# Mutational analysis of a nanobody against a DUF4258 domain-containing protein

The target is a DUF4258 domain-containing protein: MNKIRFEVRSTLDVMIRTTEEYWELITELKHPIIKKYENEVKETLQDPDEVRVSKKDSTVFLYYKQYRRLKMRYICVLTKRLNSEGFIISAYLADKIKKGNIIWQKKS

The starting nanobody, numbered sequentially, is: QVQLVESGGGLVQPGGSLRLSCAASGRIFDDFEMNWVRQPPGKGLEWVSGIILSIDLPTYADSVEGRFTIIRDNDKKMVYLQMTSLKTEDTAVYYCARTDLKTGKMDYEGQGTQVTVSS

The predicted pose of the binder on its target:
Amino acid sequence: MNKIRFEVRSTLDVMIRTTEEYWELITELKHPIIKKYENEVKETLQDPDEVRVSKKDSTVFLYYKQYRRLKMRYICVLTKRLNSEGFIISAYLADKIKKGNIIWQKKS
Amino acid sequence: QVQLVESGGGLVQPGGSLRLSCAASGRIFDDFEMNWVRQPPGKGLEWVSGIILSIDLPTYADSVEGRFTIIRDNDKKMVYLQMTSLKTEDTAVYYCARTDLKTGKMDYEGQGTQVTVSS
């Protein structure tokens, strides 16, 4: 059974989830620094600074939130939307927002 | 099912370069990530690099960033790892793996290809 690790409603009103196994892939193998920022990954989905859609795949959305305590770096959460649901496909730290077309921005 | 066949390994001196190849048979790559993982002598698997094929997004382990480049050729169903500035710590068997983005499970990995970096 693929146990759900967490599920949150994103700023785009999409339920986005991840499983224990997928979260382990991200945090234990690929991007270990993200392991201690699980709450910030959730915040980035729920209250991002900006959301972009991939130019190459309109089902892929990139959520960005900048964190002062991370030396002004962003947490980037990549999601894939399937029907009315979404799931996390990657999460990492980024120095800059680089990819996709802006579809939502937080007003200052 | 997909078959993944690695090649291009060899013996190289520190500072040298190699290009690994991964030949994929079977279906298209839209909902997969292709990865390179390695197993150094007497150690467990270590992720090296991956590329989310649908968006052409490469990522790298800190230990190889700036030295290795992952490259895909969808028409030929090939993924490559261009390695430069090789170090003795890069010595390992290198495997190509495919991750299903919907489930997070790796579908298959092949026999691997040996890279040995030694003076």

All structures and outcomes reflect a computational model's view of the interface, not laboratory measurements.

## Variant 1

With serine in place of Ile55, arginine in place of Lys102 and leucine in place of Met106, the nanobody is a stronger predicted binder. The smaller Ser55 still meets target Val60, residue 102 moves from target Phe87 to Leu82, and Leu106 makes only glancing contact. Binder Ile52 gains hydrophobic packing against target Leu78 and Ile89, which may help. All three mutations carry forward in the incumbent.

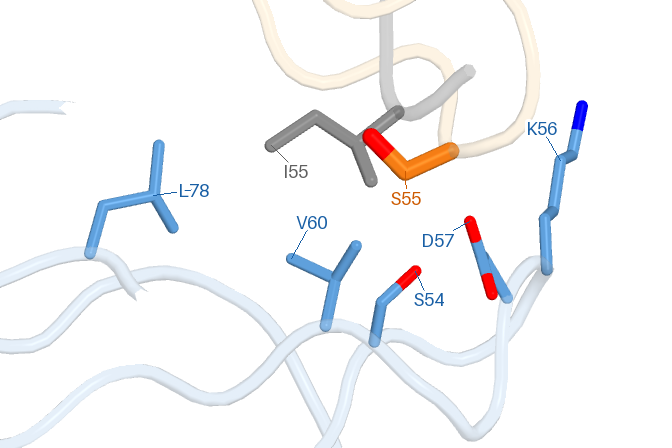
Serine (new, orange) replaces Ile55 (old, gray) near target Ser54, Asp57 and Val60 (blue). Only one of the repeated predictions is pictured each time, with dashes for its possible hydrogen bonds; some don't hold up in repeat predictions, and the text doesn't count them.

## Variant 2

Glutamine in place of Asn35 and glutamate in place of Ser55 severely compromise predicted affinity. Gln35 only grazes target Leu25 and Lys30. Glu55 trades target Val60 for a hydrogen bond to target Ser54, possibly bringing its negative charge too near target Asp57.

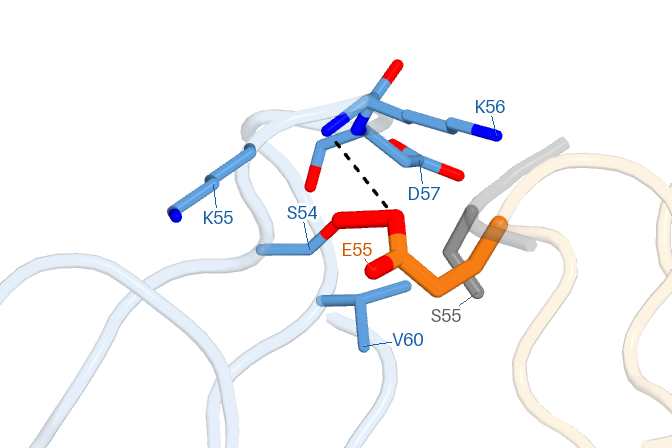
Glutamate replaces Ser55 near target Ser54, Asp57 and Val60.

## Variant 3

With phenylalanine in place of Arg102 and methionine in place of Leu106, predicted affinity improves. Phe102 keeps target Leu82 and adds target Phe87, a nonpolar pair that plausibly suits an aromatic ring. The restored Met106 rests against target Leu29, which leucine only brushed. This variant becomes the incumbent.

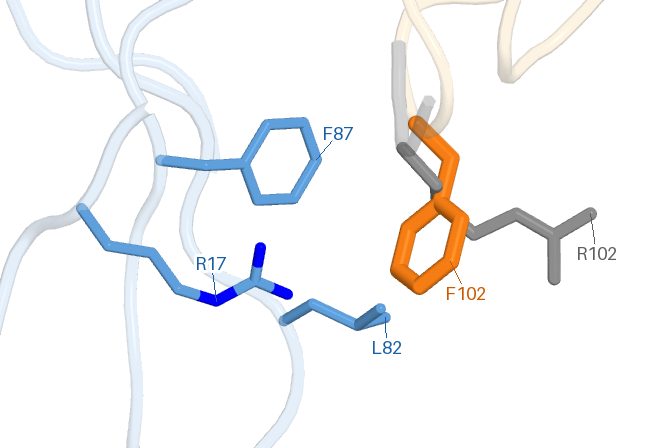
Phenylalanine replaces Arg102 near target Arg17, Leu82 and Phe87.

## Variant 4

The variant with tyrosine in place of Phe32, aspartate in place of Ser55 and threonine in place of Asp100 is a weaker predicted binder. Residues 32 and 100 still make little or no contact. Asp55, like glutamate, leaves target Val60 to hydrogen-bond with target Ser54, suggesting that acids suit this site poorly.

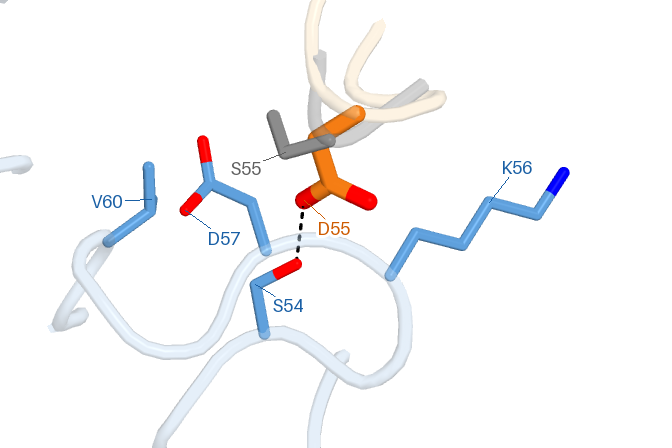
Aspartate replaces Ser55 near target Ser54, Asp57 and Val60.

## Variant 5

Asparagine in place of both Ser55 and Gly104 sharply reduces modelled affinity. Residue 55 loses target Val60. Where glycine skimmed target Tyr22 and Leu25, Asn104 lies against Tyr22 and hydrogen-bonds to target Thr19, but these gains apparently fail to compensate.

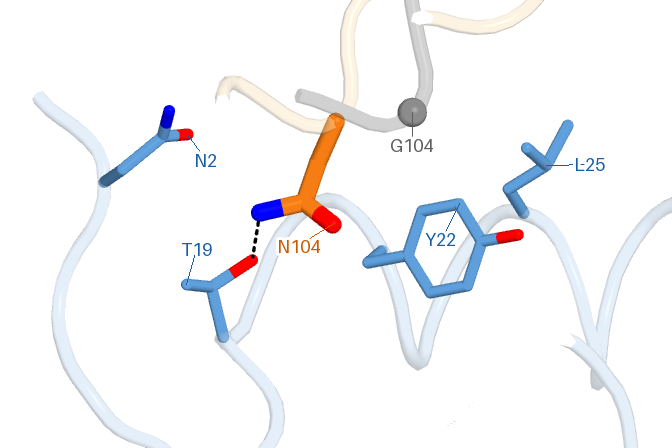
Asparagine replaces Gly104 near target Thr19, Tyr22 and Leu25.

## Variant 6

With lysine in place of Phe102 and isoleucine in place of Met106, computed affinity declines. Lys102 still reaches target Leu82 and Phe87, but a charged chain probably matches them less well. Ile106 gives up target Leu29, and binder Asp56 loses its salt bridge to target Lys56.

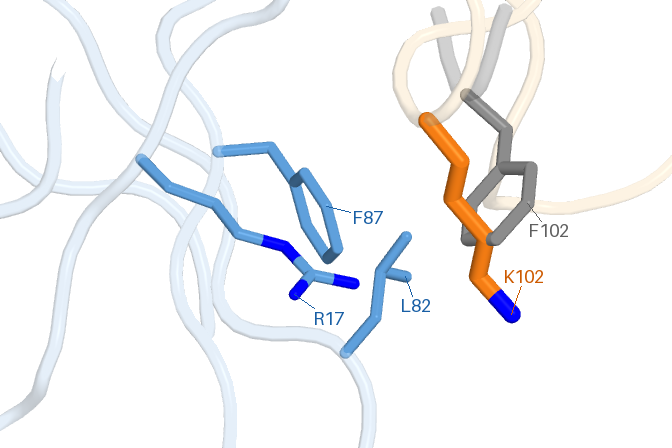
Lysine replaces Phe102 near target Arg17, Leu82 and Phe87.

## Variant 7

With tyrosine in place of Phe32 and glycine in place of Asp56, the nanobody is predicted to bind about equally well. Residue 32 remains outside the interface. Gly56 forfeits the salt bridge to target Lys56, so that pairing appears dispensable. The incumbent stays.

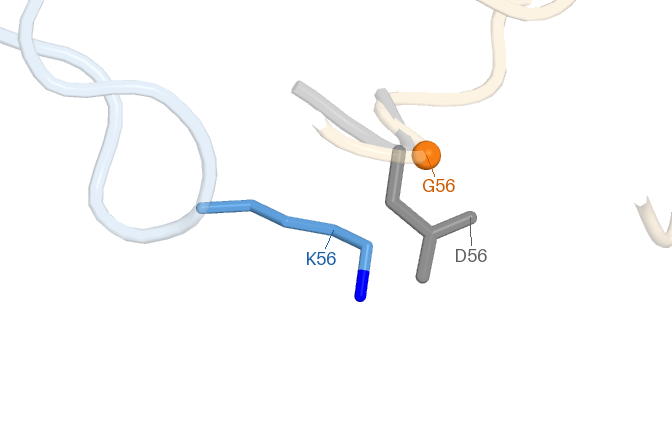
Glycine replaces Asp56 near target Lys56, with the old binder overlaid on the new pose.

## Variant 8

Glutamate in place of Asp30, tryptophan in place of Asp56 and phenylalanine in place of Gly104 greatly compromise predicted affinity. Glu30 makes no lasting contact, and Trp56 meets target Lys56 without a salt bridge. Phe104 presses against target Tyr22 and Phe87 while binder Phe102 loses the latter, suggesting that the two binder rings compete for space.

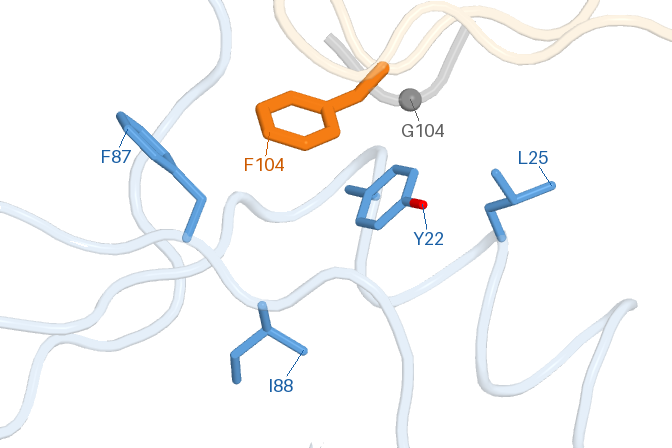
Phenylalanine replaces Gly104 near target Tyr22, Leu25 and Phe87.

## Variant 9

With isoleucine in place of both Ser55 and Met106, and lysine in place of Phe102, expected affinity falls steeply. Ile55 shifts from target Val60 to the charged Lys56 and Asp57, Lys102 loses target Phe87, and Ile106 moves from target Leu29 to Glu21 and Leu25. Only Ile55 separates this design from the milder variant 6, implying that serine is preferable here.

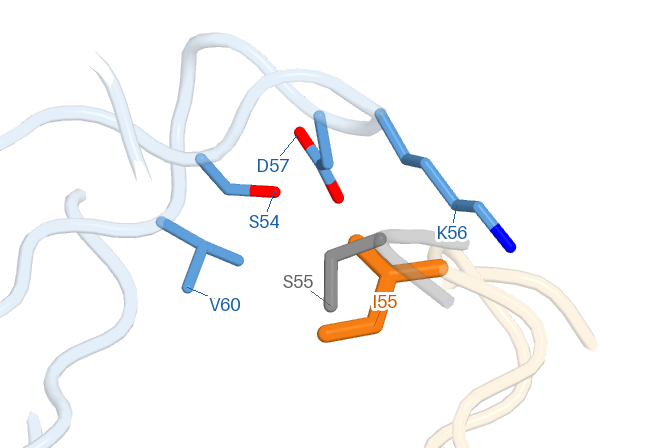
Isoleucine replaces Ser55 near target Lys56, Asp57 and Val60.

## Variant 10

The variant with histidine in place of Leu57 and threonine in place of Pro58 is a comparable predicted binder. His57 exchanges target Leu62 and Lys99 for Leu78 and Tyr92, hydrogen-bonding to the tyrosine in a seemingly even trade. Thr58 only grazes target Lys99. Neither mutation is kept.

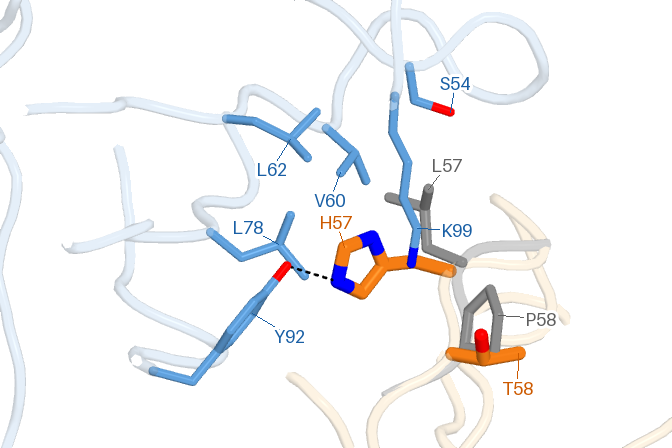
Histidine and threonine replace Leu57 and Pro58 near target Leu62, Leu78, Tyr92 and Lys99.

## Variant 11

Isoleucine in place of both Ser54 and Ser55, with arginine in place of Lys105, lowers predicted affinity. Ile54 lacks the hydroxyl of serine and loses the hydrogen bond to target Asp57. Ile55 adds target Leu78 and Arg105 gains a salt bridge to target Glu21, but the missing bond and reduced packing by binder Ile52 and Leu57 may outweigh these additions.

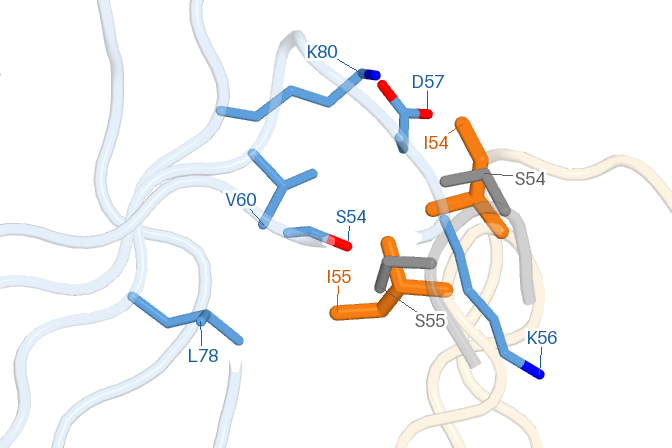
Isoleucines replace binder Ser54 and Ser55 near target Asp57, Val60 and Leu78.

## Variant 12

With glycine in place of Asp56 and histidine in place of Leu57, modelled affinity holds steady. The salt bridge to target Lys56 disappears, and His57 now meets target Val60 and hydrogen-bonds to target Ser54. Binder Ser55 takes over from binder Ser54 in bonding to target Asp57, perhaps cushioning the change. The incumbent is retained.

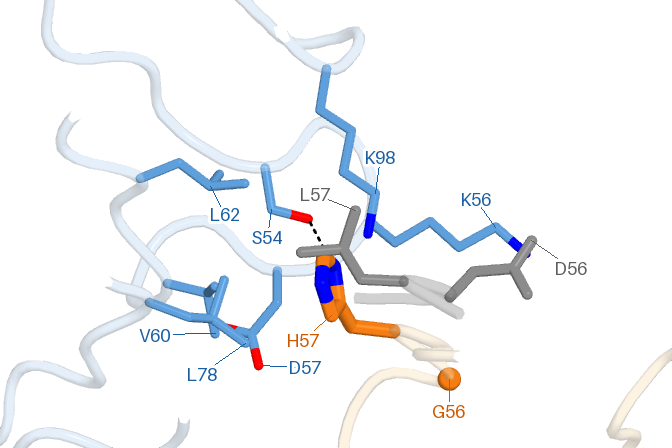
Glycine and histidine replace Asp56 and Leu57 near target Ser54, Lys56 and Val60.

## Variant 13

With tyrosine in place of Ser54 and isoleucine in place of Thr103, the nanobody is a much weaker predicted binder. Residue 103 stays peripheral. The bulky Tyr54 seems the likelier cause, since its hydrogen bond to target Asp57 is lost and neighboring Ser55 leaves target Val60.

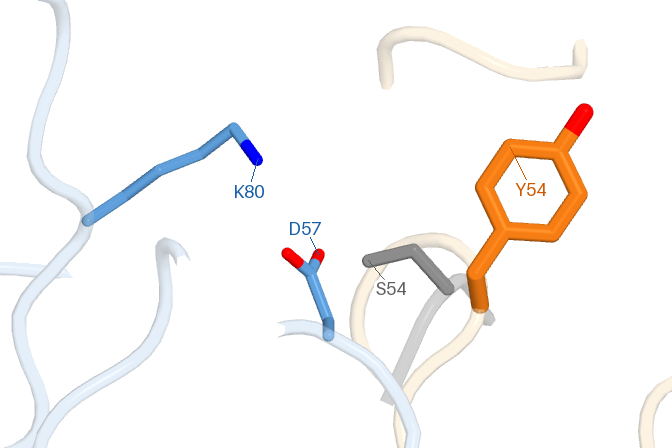
Tyrosine replaces binder Ser54 near target Asp57 and Lys80.

## Variant 14

Glycine in place of Ser54, tryptophan in place of Thr103 and proline in place of Gly104 severely compromise computed affinity. Gly54 loses the hydrogen bond to target Asp57, and Trp103 merely brushes target Asn2. Pro104 contacts the target helix at Glu21, Tyr22 and Leu25, but may restrict a backbone shape that glycine allows.

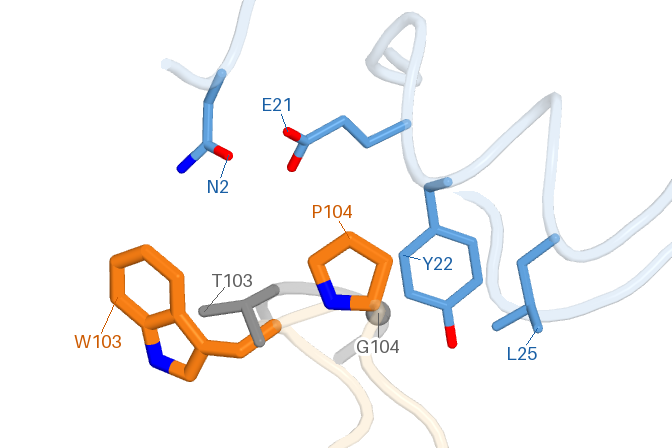
Tryptophan and proline replace Thr103 and Gly104 near target Asn2, Glu21, Tyr22 and Leu25.

## Variant 15

With methionine in place of Ile52, threonine in place of Phe102 and valine in place of Gly104, predicted affinity declines sharply. The binder shifts position, and residue 52 moves from target Ile89 to Leu78. The short Thr102 loses target Leu82 and Phe87, while Val104 meets target Tyr22 and Phe87. Lost aromatic packing and crowding may both contribute.

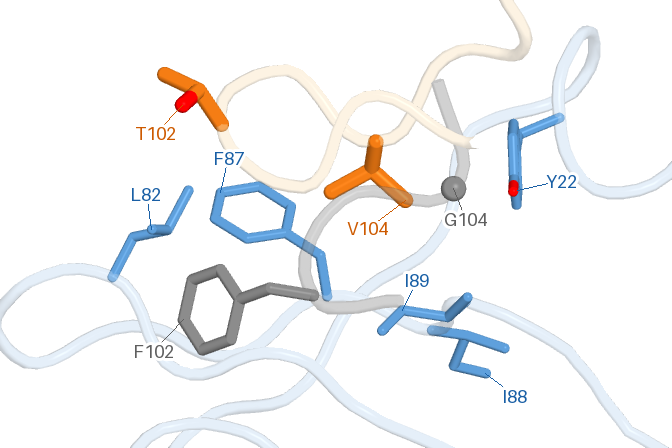
Threonine and valine replace Phe102 and Gly104 near target Tyr22, Leu82 and Phe87, with the old binder overlaid on the new pose.

## Variant 16

The variant with serine in place of Asp30 and histidine in place of Leu57 is predicted to bind about as well as the incumbent. Residue 30 loses only a faint contact with target Lys80. His57 again trades target Leu62 and Lys99 for Leu78 and a hydrogen bond to Tyr92. Neither mutation carries forward.

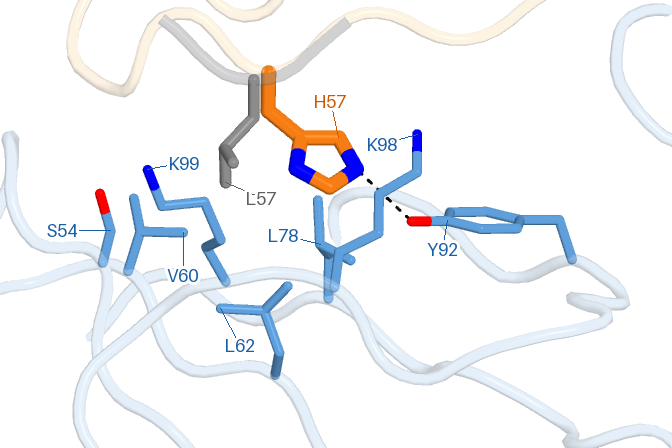
Histidine replaces Leu57 near target Leu62, Leu78, Tyr92 and Lys99.

## Final design and target preferences

The best design is variant 3: QVQLVESGGGLVQPGGSLRLSCAASGRIFDDFEMNWVRQPPGKGLEWVSGIILSSDLPTYADSVEGRFTIIRDNDKKMVYLQMTSLKTEDTAVYYCARTDLFTGKMDYEGQGTQVTVSS

It differs from the start only by serine in place of Ile55 and phenylalanine in place of Lys102. Its predicted binding is far better, although confidence in the modelled interface is moderate.

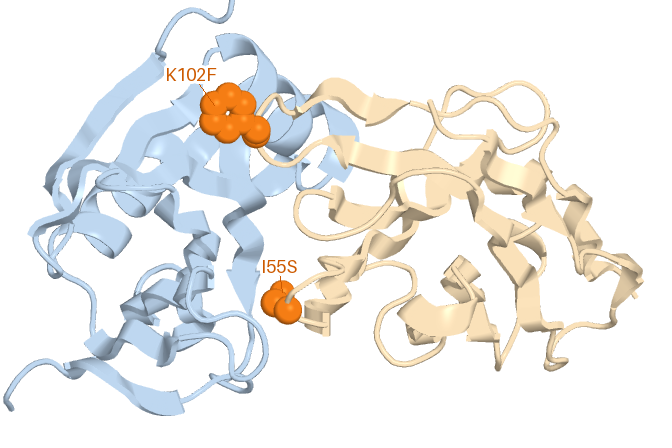
The final complex shows the target in pale blue, the binder in pale orange, and its changed side chains as orange spheres.

The predictions favor hydrophobic coverage: binder Phe102 against target Leu82 and Phe87, binder Trp47 and Met106 against target Leu29, and binder Ile52 and Leu101 against target Ile89. Binder Glu33 adds a salt bridge to target Lys30, though positions 33, 47 and 101 are untested. They also favor small serines at 54 and 55, facing target Asp57 and Val60, and glycine at 104 beside the target helix. Position 56 tolerates glycine, and 57 accepts leucine or histidine.

The predictions argue against larger or acidic residues at 55, losing the hydroxyl at 54, lysine or threonine at 102, and replacing Gly104, even when new contacts form. Because the mutations come in combinations, these individual preferences remain inferences.